# Point mutations in a nanobody against a DUF3024 domain-containing protein

The target, a DUF3024 domain-containing protein from Desulfuromonadia: MRRMSTVMELPELLKKRAEKLLFTFCQQAADDEFRPRHIRYRIEGLHINLYEVRRSAQNPEQHKQLPMAKLRYSPELNQWTLHHQNGEHWQLYLNITPTLELSKLFSAIQQDPLGFFWQE

The starting nanobody binder, numbered sequentially along its chain: QVQLQESGGGLVQSGGSLRLSCAASRNILDFYRMGWYRQAPGNQRELVASITNRGITDYVDSVKGRFTISRDIAENTVYLQMNSLNPEDTAVYYCKGVEYVLGGRYNYWGKGTQVTVSS

Predicted structure:
Amino acid sequence: MRRMSTVMELPELLKKRAEKLLFTFCQQAADDEFRPRHIRYRIEGLHINLYEVRRSAQNPEQHKQLPMAKLRYSPELNQWTLHHQNGEHWQLYLNITPTLELSKLFSAIQQDPLGFFWQE
Amino acid sequence: QVQLQESGGGLVQSGGSLRLSCAASRNILDFYRMGWYRQAPGNQRELVASITNRGITDYVDSVKGRFTISRDIAENTVYLQMNSLNPEDTAVYYCKGVEYVLGGRYNYWGKGTQVTVSS
């Protein structure tokens, strides 16, 4: 019999809250009046990875995934951090304080005043 | 409390120009996007032009090349320069701001300013 893994995963209530917010975020990106975008996510352990799905310019029947943002949960600090891609690395986004309020981090991604999350 | 106040509307002959202003009660960079919409009698309100907090502009095809959206961040004001006006541009023009905060999308509208283009 397999036991439940002791690998760090999001608590179920936090995961369900995150998924509700992720659904709204993805829907709002798709509904943009000028620049609709297809955003998807993966929840892996304590991380939420956001990426944009675009059609390949070289083969329009194929899609490519463009990394967008990473949200990391710290059980020790009971807070989320937001990260943007910087080259091949994820870098802490310093324009917002870590917070338990995941909705604030999604709003920061949507506002994107520094242009770190949305690729042109 | 957010307030948007349009000005610059009026009567102009076909081929003429007008500049609309939208003064915001706070820093316009707080909005992800600001834009101009218009509504002619009996029609739905339609998007005309927008500008994002990063300065990216978009226009509906019917006004491209004739209208220019711009802003003065220090004055918290967004502009719509309208050139080569024709009677089909006659409408009430509304300023709109869009903000993403606390997981919500919030829309703010001005009261509108009338633009009338005579033959």
């Amino acid at each position: 019999m397999r036991r439940m893994s002791t690998v760090m995963e999001l608590p179920e209530l936090l995961k369900k809250r995150a998924e509700k917010l992720l659904f709204t975020f993805c829907q709002q990106a798709a509904d943009d009046e000028f620049r609709p975008r297809h955003i998807r996510y993966r929840i892996e352990g304590l991380h939420i990875n956001l990426y944009e799905v675009r059609r390949s310019a070289q083969n329009p029947e194929q899609h490519k995934q463009l990394p967008m943002a990473k949200l990391r949960y710290s059980p020790e600090l009971n807070q989320w951090t937001l990260h943007h891609q910087n080259g091949e690395h994820w870098q802490l986004y310093l324009n917002i304080t870590p917070t338990l309020e995941l909705s604030k981090l999604f709003s920061a991604i949507q506002q994107d005043p520094l242009g770190f999350f949305w690729q042109e | 409390q957010v307030q948007l106040q349009e000005s610059g509307g009026g009567l102009v002959q076909s081929g003429g120009s007008l500049r609309l202003s939208c003064a915001a009660s706070r820093n316009i960079l707080d909005f992800y996007r600001m834009g101009w919409y218009r509504q002619a009698p009996g029609n739905q309100r339609e998007l005309v032009a927008s500008i994002t907090n990063r300065g990216i502009t978009d226009y509906v095809d019917s006004v491209k090349g004739r209208f220019t959206i711009s802003r003065d961040i220090a004055e918290n004001t967004v502009y719509l320069q309208m050139n080569s006006l024709n009677p089909e541009d006659t409408a009430v023009y509304y300023c709109k701001g869009v903000e993403y905060v606390l997981g919500g999308r919030y829309n703010y509208w001005g009261k509108g300013t009338q633009v009338t283009v005579s033959s």

All structures and binding effects described here are computed, not measured.

## L102V

The L102V variant is predicted to be less able to bind the target and is set aside. In the parent, CDR3 residue Leu102 rests against target Lys104 and hydrogen-bonds through its backbone to target Ser107. Valine yields no reliable pose, perhaps because branching so near the backbone constrains the loop.

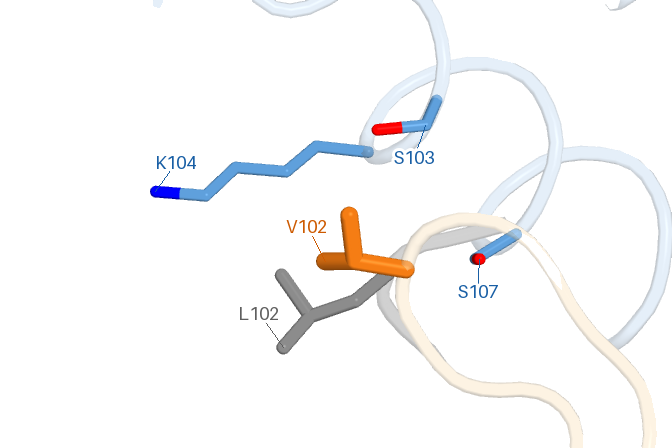
L102V beside target Ser103, Lys104 and Ser107, with the old side chain gray, the new one orange and target residues blue. Only one of the repeated predictions is pictured each time, with dashes for its possible hydrogen bonds; only those that persist from model to model count as bonds in the text.

## L102D

Following L102D, predicted binding is greatly enhanced, and this design becomes the parent. Asp102 keeps both of leucine's contacts. Elsewhere, binder Arg54 gains a salt bridge with target Glu120, and binder Gly103 a backbone hydrogen bond with target Ser103. Aspartate lacks valine's early branch, and its charge may suit the neighboring target Lys104, although no salt bridge forms between them.

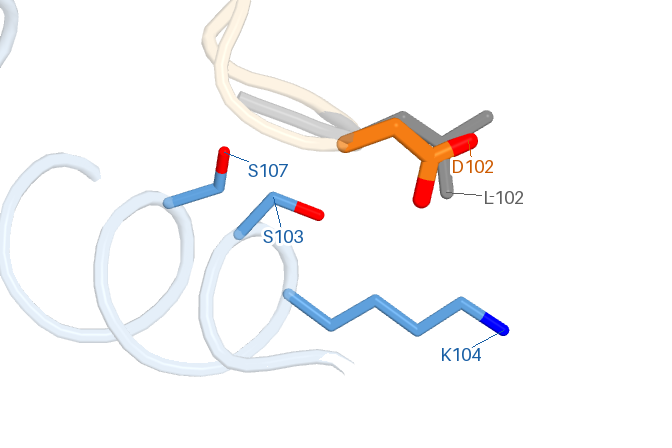
L102D with target Ser103, Lys104 and Ser107.

## S50P

For this binder, S50P is roughly neutral in predicted binding and is not kept. Proline, like serine, lies against target Phe34 at this CDR2 position. Binder Thr52 now touches that ring while Leu47 leaves it, and binder Asp58 loses its salt bridge with target Arg35. These shifts may offset one another.

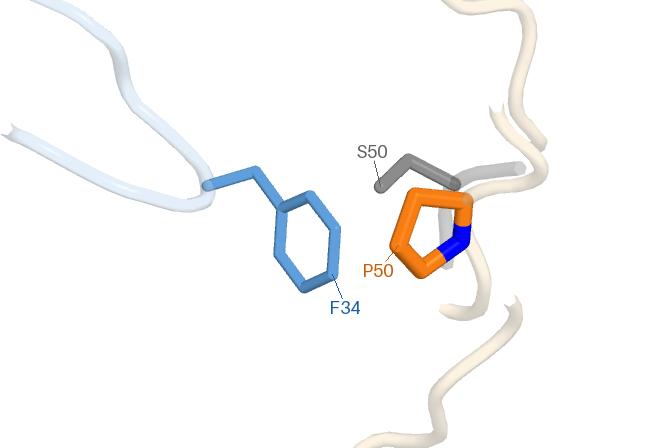
S50P next to target Phe34.

## Y100W

Computed binding after Y100W is far worse than that of the parent, which is retained. Tyr100, in CDR3, lies along target Gln28, Ser107, Gln110 and Gln111, and its backbone hydrogen-bonds to Gln111. With tryptophan the complex cannot be modelled confidently, suggesting that the larger ring fits poorly among these polar helical residues.

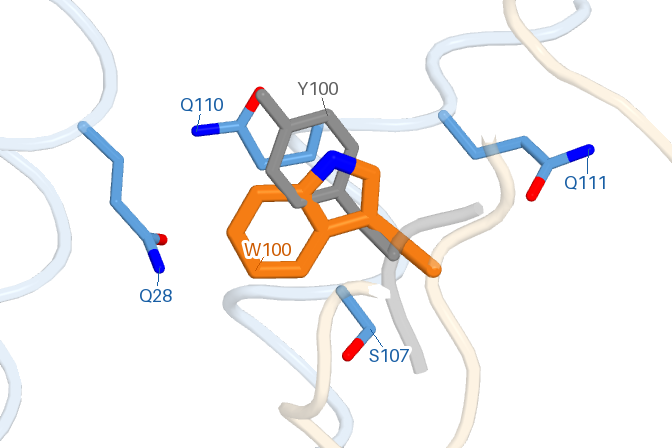
Y100W among target Gln28, Ser107, Gln110 and Gln111.

## S50T

The S50T variant is expected to bind the target less well and is dropped. Whereas Ser50 sits against target Phe34, threonine only grazes it. The added methyl group, branching beside the backbone, may hinder a close approach to the ring.

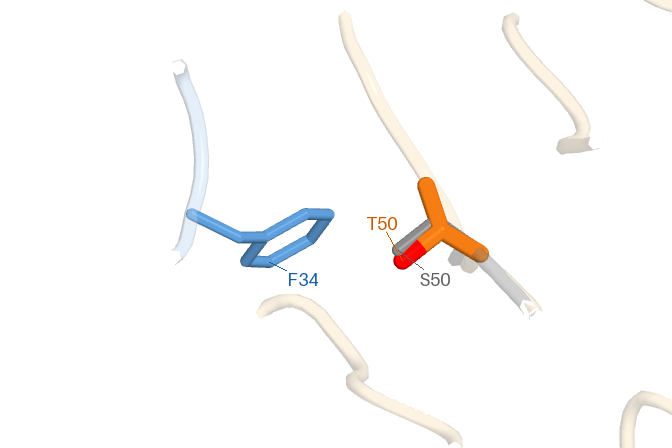
S50T beside target Phe34.

## G104A

Following G104A, modelled binding is essentially unaltered, so glycine stays. Either residue at this CDR3 position only brushes target Gln28 and Ser107, which probably leaves a methyl group little to do. Binder Asp58 gains packing with target Arg35, while binder Tyr32 and Arg105 lose hydrogen bonds to target Gln111 and Gln28, respectively.

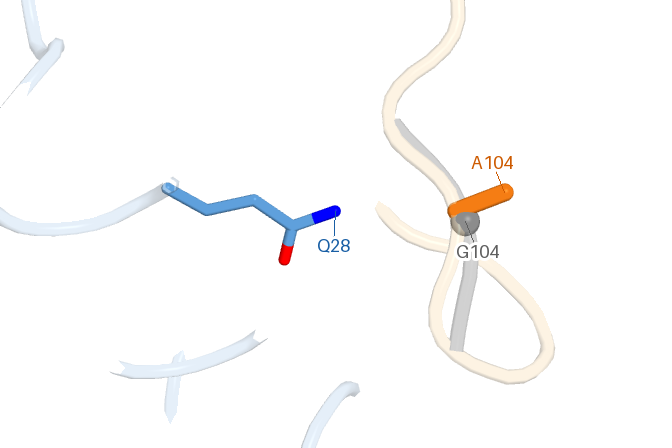
G104A near target Gln28.

## R33H

R33H is predicted to hinder binding severely and is discarded. Arg33, in CDR1, forms a salt bridge with target Asp32 and leans on target Phe34. The histidine variant has no dependable pose. Shorter and mostly uncharged, histidine presumably cannot replace arginine against this acidic loop.

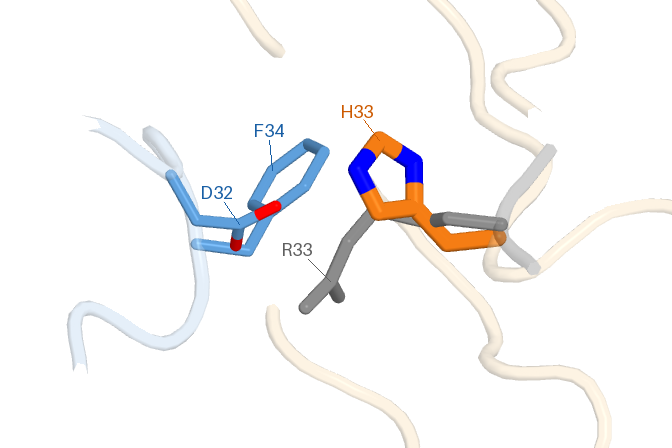
R33H with target Asp32 and Phe34.

## Y32R

Predicted binding after Y32R is better than that of the parent, and the mutation is carried forward. At this CDR1 position, arginine keeps tyrosine's packing against target Gln111 but not its backbone hydrogen bond. Binder Arg54 trades its salt bridge with target Glu120 for a hydrogen bond to the target Pro113 backbone and contact with Leu114. Binder Tyr100 leaves target Gln28, and binder Asp102 loses its bond to target Ser107.

This mixed exchange does not clearly explain the gain. A flexible, positive side chain may suit the nearby target Asp32 and Asp112, though it pairs with neither.

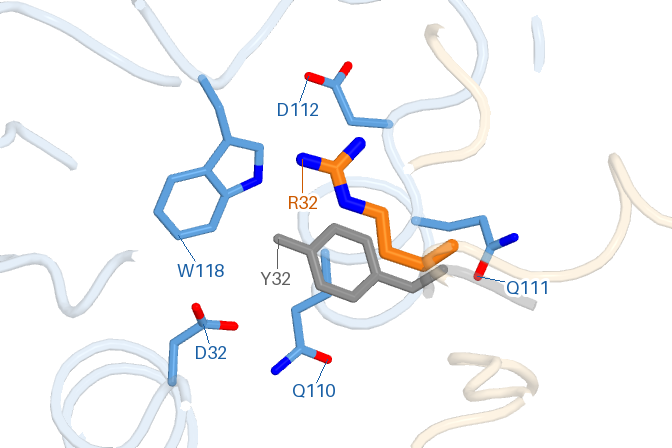
Y32R amid target Asp32, Gln110, Gln111, Asp112 and Trp118.

## G103Y

The G103Y variant is predicted to be much less able to bind and is not retained. Gly103, in CDR3, hydrogen-bonds through its backbone to target Ser107, whereas tyrosine only packs against target Ser103. Binder Arg33 also loses its salt bridge with target Asp32, and binder Arg54 its bond to target Pro113. The long, rigid side chain may fail to settle against the helices, disturbing distant contacts.

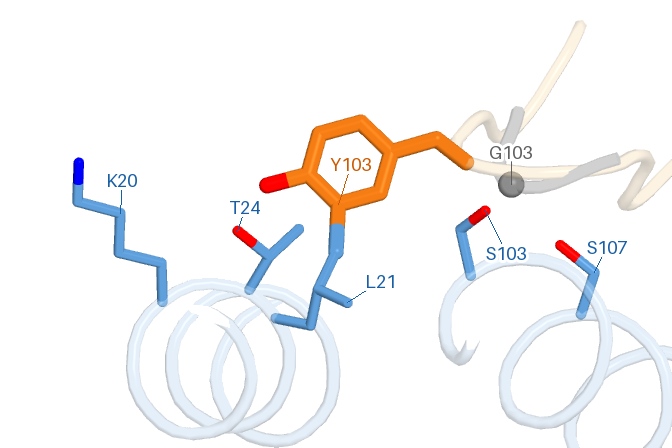
G103Y with target Lys20, Leu21, Thr24, Ser103 and Ser107.

## G103L

Following G103L, computed binding is enhanced, making this design the parent. Leucine keeps glycine's backbone bond to target Ser107, adds one to Gln28, and nestles against target Leu21, Thr24, Phe25, Ser103 and Phe106. It appears to fill a largely hydrophobic patch between helices that glycine leaves empty and tyrosine fits badly. Binder Asp102 regains its bond to target Ser107 as Tyr100 loses contact there, and binder Arg32 now hydrogen-bonds to the target Gln110 backbone.

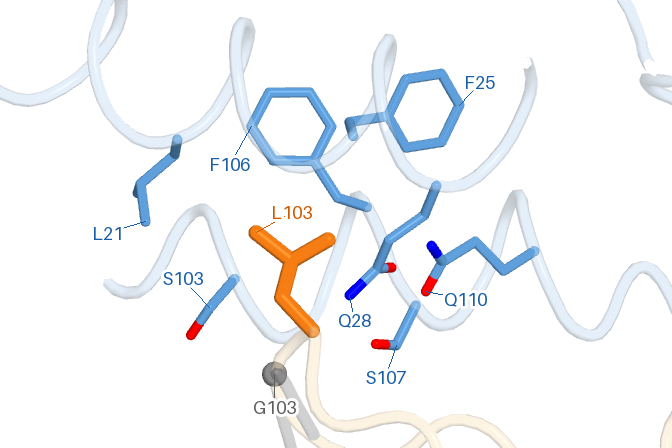
G103L among target Leu21, Phe25, Gln28, Ser103, Phe106, Ser107 and Gln110.

## Y100G

In the prediction, Y100G greatly hinders binding, so tyrosine remains. The parent's Tyr100 covers target Gln110 and Gln111, with a backbone hydrogen bond to the latter. Glycine gives no trustworthy pose. It could in principle make the same bond, so the ring probably matters, both for packing and for steadying CDR3.

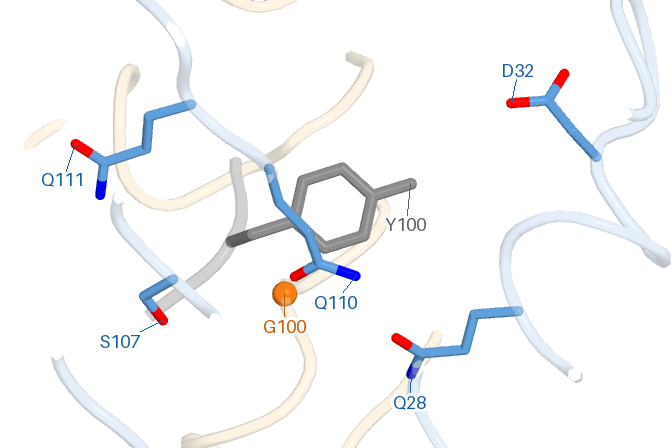
Y100G with target Gln28, Asp32, Ser107, Gln110 and Gln111.

## S50A

Modelled binding after S50A is on par with that of the parent, which stands. Alanine preserves the contact with target Phe34, suggesting that serine's hydroxyl is dispensable. Binder Arg105 gains a salt bridge with target Asp31. Against this, binder Arg32 loses its bond to target Gln110, and binder Leu47 and Asp58 lose packing with target Glu33 and Arg35, respectively.

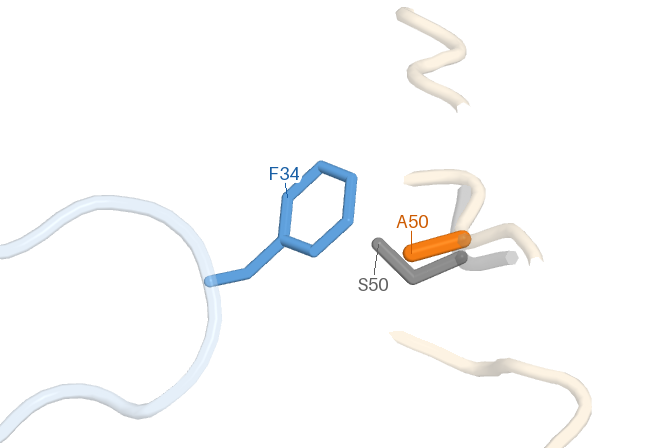
S50A against target Phe34.

## N53D

The N53D variant is expected to bind far less well and is abandoned. Asn53, in CDR2, hydrogen-bonds to the backbone of target Gln111, and with aspartate no convincing pose emerges. Asparagine's amide can donate to a backbone carbonyl, whereas a carboxylate cannot and may also be repelled by target Asp112.

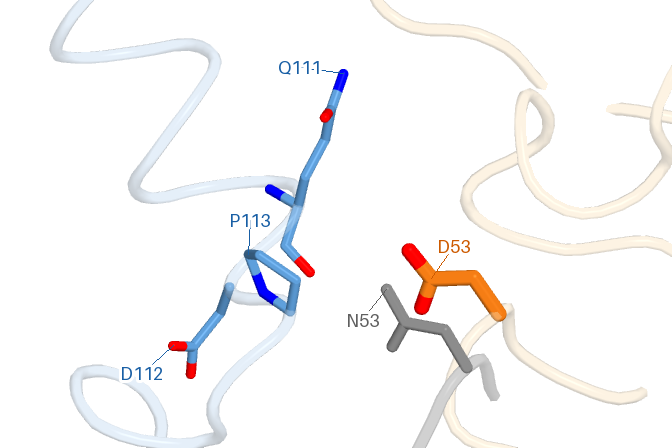
N53D near target Gln111, Asp112 and Pro113.

## Y100D

Following Y100D, predicted binding is sharply reduced, and the parent is unchanged. Tyrosine's contacts with target Gln110 and Gln111 give way to a complex that cannot be placed reliably. Aspartate removes the ring and may bring negative charge near target Asp32. Together with tryptophan and glycine, it points to a need for tyrosine's particular size and shape.

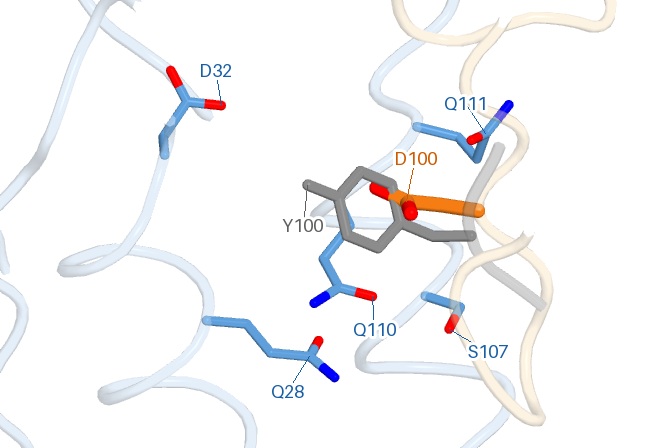
Y100D laid onto the parent's pose, with target Gln28, Asp32, Ser107, Gln110 and Gln111.

## R32P

For this binder, R32P hinders predicted binding and is left behind. Proline still touches target Gln111 but loses arginine's hydrogen bonds to the backbone of target Gln110 and Gln111, having no donor to offer. Binder Arg54 also releases target Pro113 and Leu114, and binder Asp58 no longer packs against target Arg35.

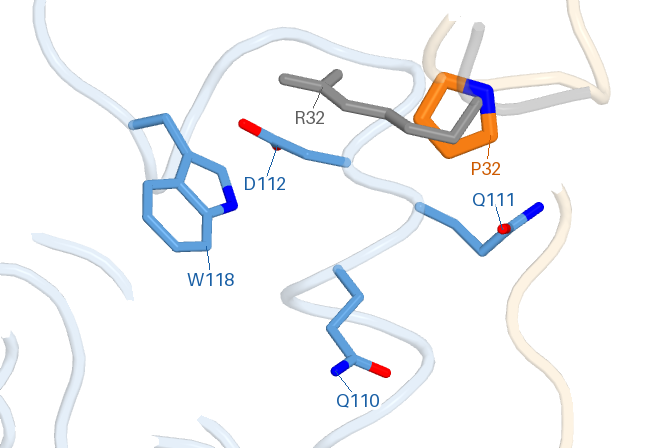
R32P with target Gln110, Gln111, Asp112 and Trp118.

## R32F

Computed binding after R32F is much worse than that of the parent, so arginine is kept. Phenylalanine packs against target Gln111 without either hydrogen bond. Binder Arg54 exchanges target Pro113 and Leu114 for a salt bridge with Glu120, and binder Leu47 loses contact with target Glu33. Since arginine also outdoes tyrosine and proline, this site seems to prefer a long, flexible hydrogen-bond donor.

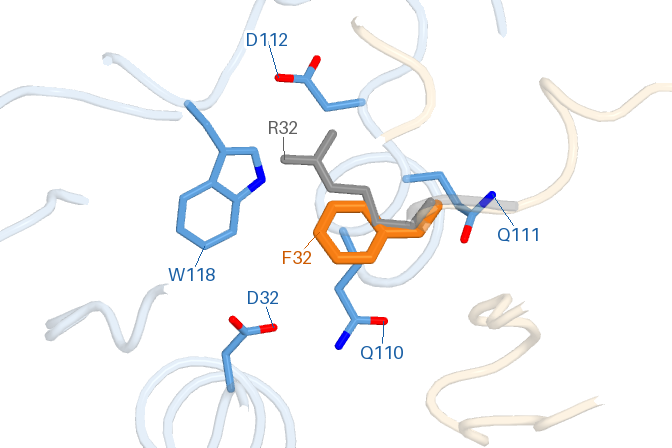
R32F amid target Asp32, Gln110, Gln111, Asp112 and Trp118.

## T57L

The T57L variant is predicted to be about as able to bind as the parent and is not adopted. Both side chains at this CDR2 position make only glancing contact with target Arg35, which probably explains the tolerance. Binder Arg32 loses its bond to target Gln110, and binder Leu47 and Asp58 their packing with target Glu33 and Arg35, at no evident cost.

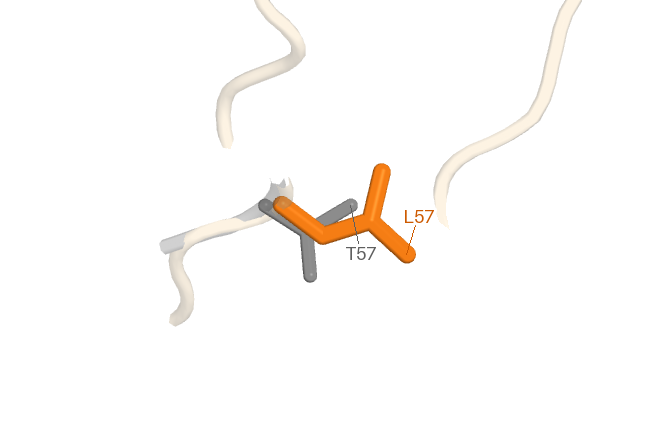
T57L, with no target residue close enough to be drawn.

## The resulting design and what the target favors

The best design carries Y32R, L102D and G103L. It has a confidently modelled interface and is predicted to bind far better than the starting nanobody.

Its sequence: QVQLQESGGGLVQSGGSLRLSCAASRNILDFRRMGWYRQAPGNQRELVASITNRGITDYVDSVKGRFTISRDIAENTVYLQMNSLNPEDTAVYYCKGVEYVDLGRYNYWGKGTQVTVSS

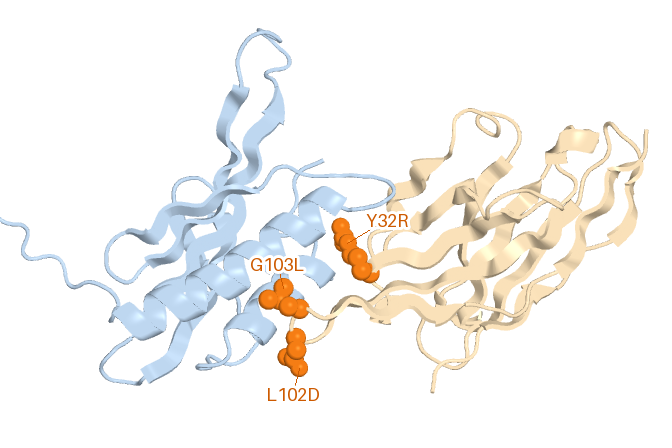
The whole final complex, with the target pale blue, the binder pale orange and side chains that differ from the start as orange spheres.

Against the target's helices, the predictions favor leucine at binder position 103, filling the patch around target Leu21, Phe25 and Phe106. They favor aspartate at 102, whose backbone bonds to target Ser107, and tyrosine at 100, over target Gln110 and Gln111. The target backbone at those glutamines is best met by hydrogen-bond donors: binder Arg32 reaches both, and Asn53 reaches Gln111.

Along the target loop from Asp32 to Arg35, the model pairs opposite charges: binder Arg33 with Asp32, Lys96 with Glu33, and Asp58 with Arg35. Of these binder residues, only Arg33 is tested by mutation. Beside target Phe34, binder position 50 accepts serine, alanine or proline, while the substitutions at binder positions 57 and 104 make little difference.

In the binder, the predictions argue against valine at 102 and threonine at 50, both branched near the backbone, and against tyrosine at 103. They also disfavor phenylalanine or proline at 32, histidine at 33, aspartate at 53, and tryptophan, glycine or aspartate at 100.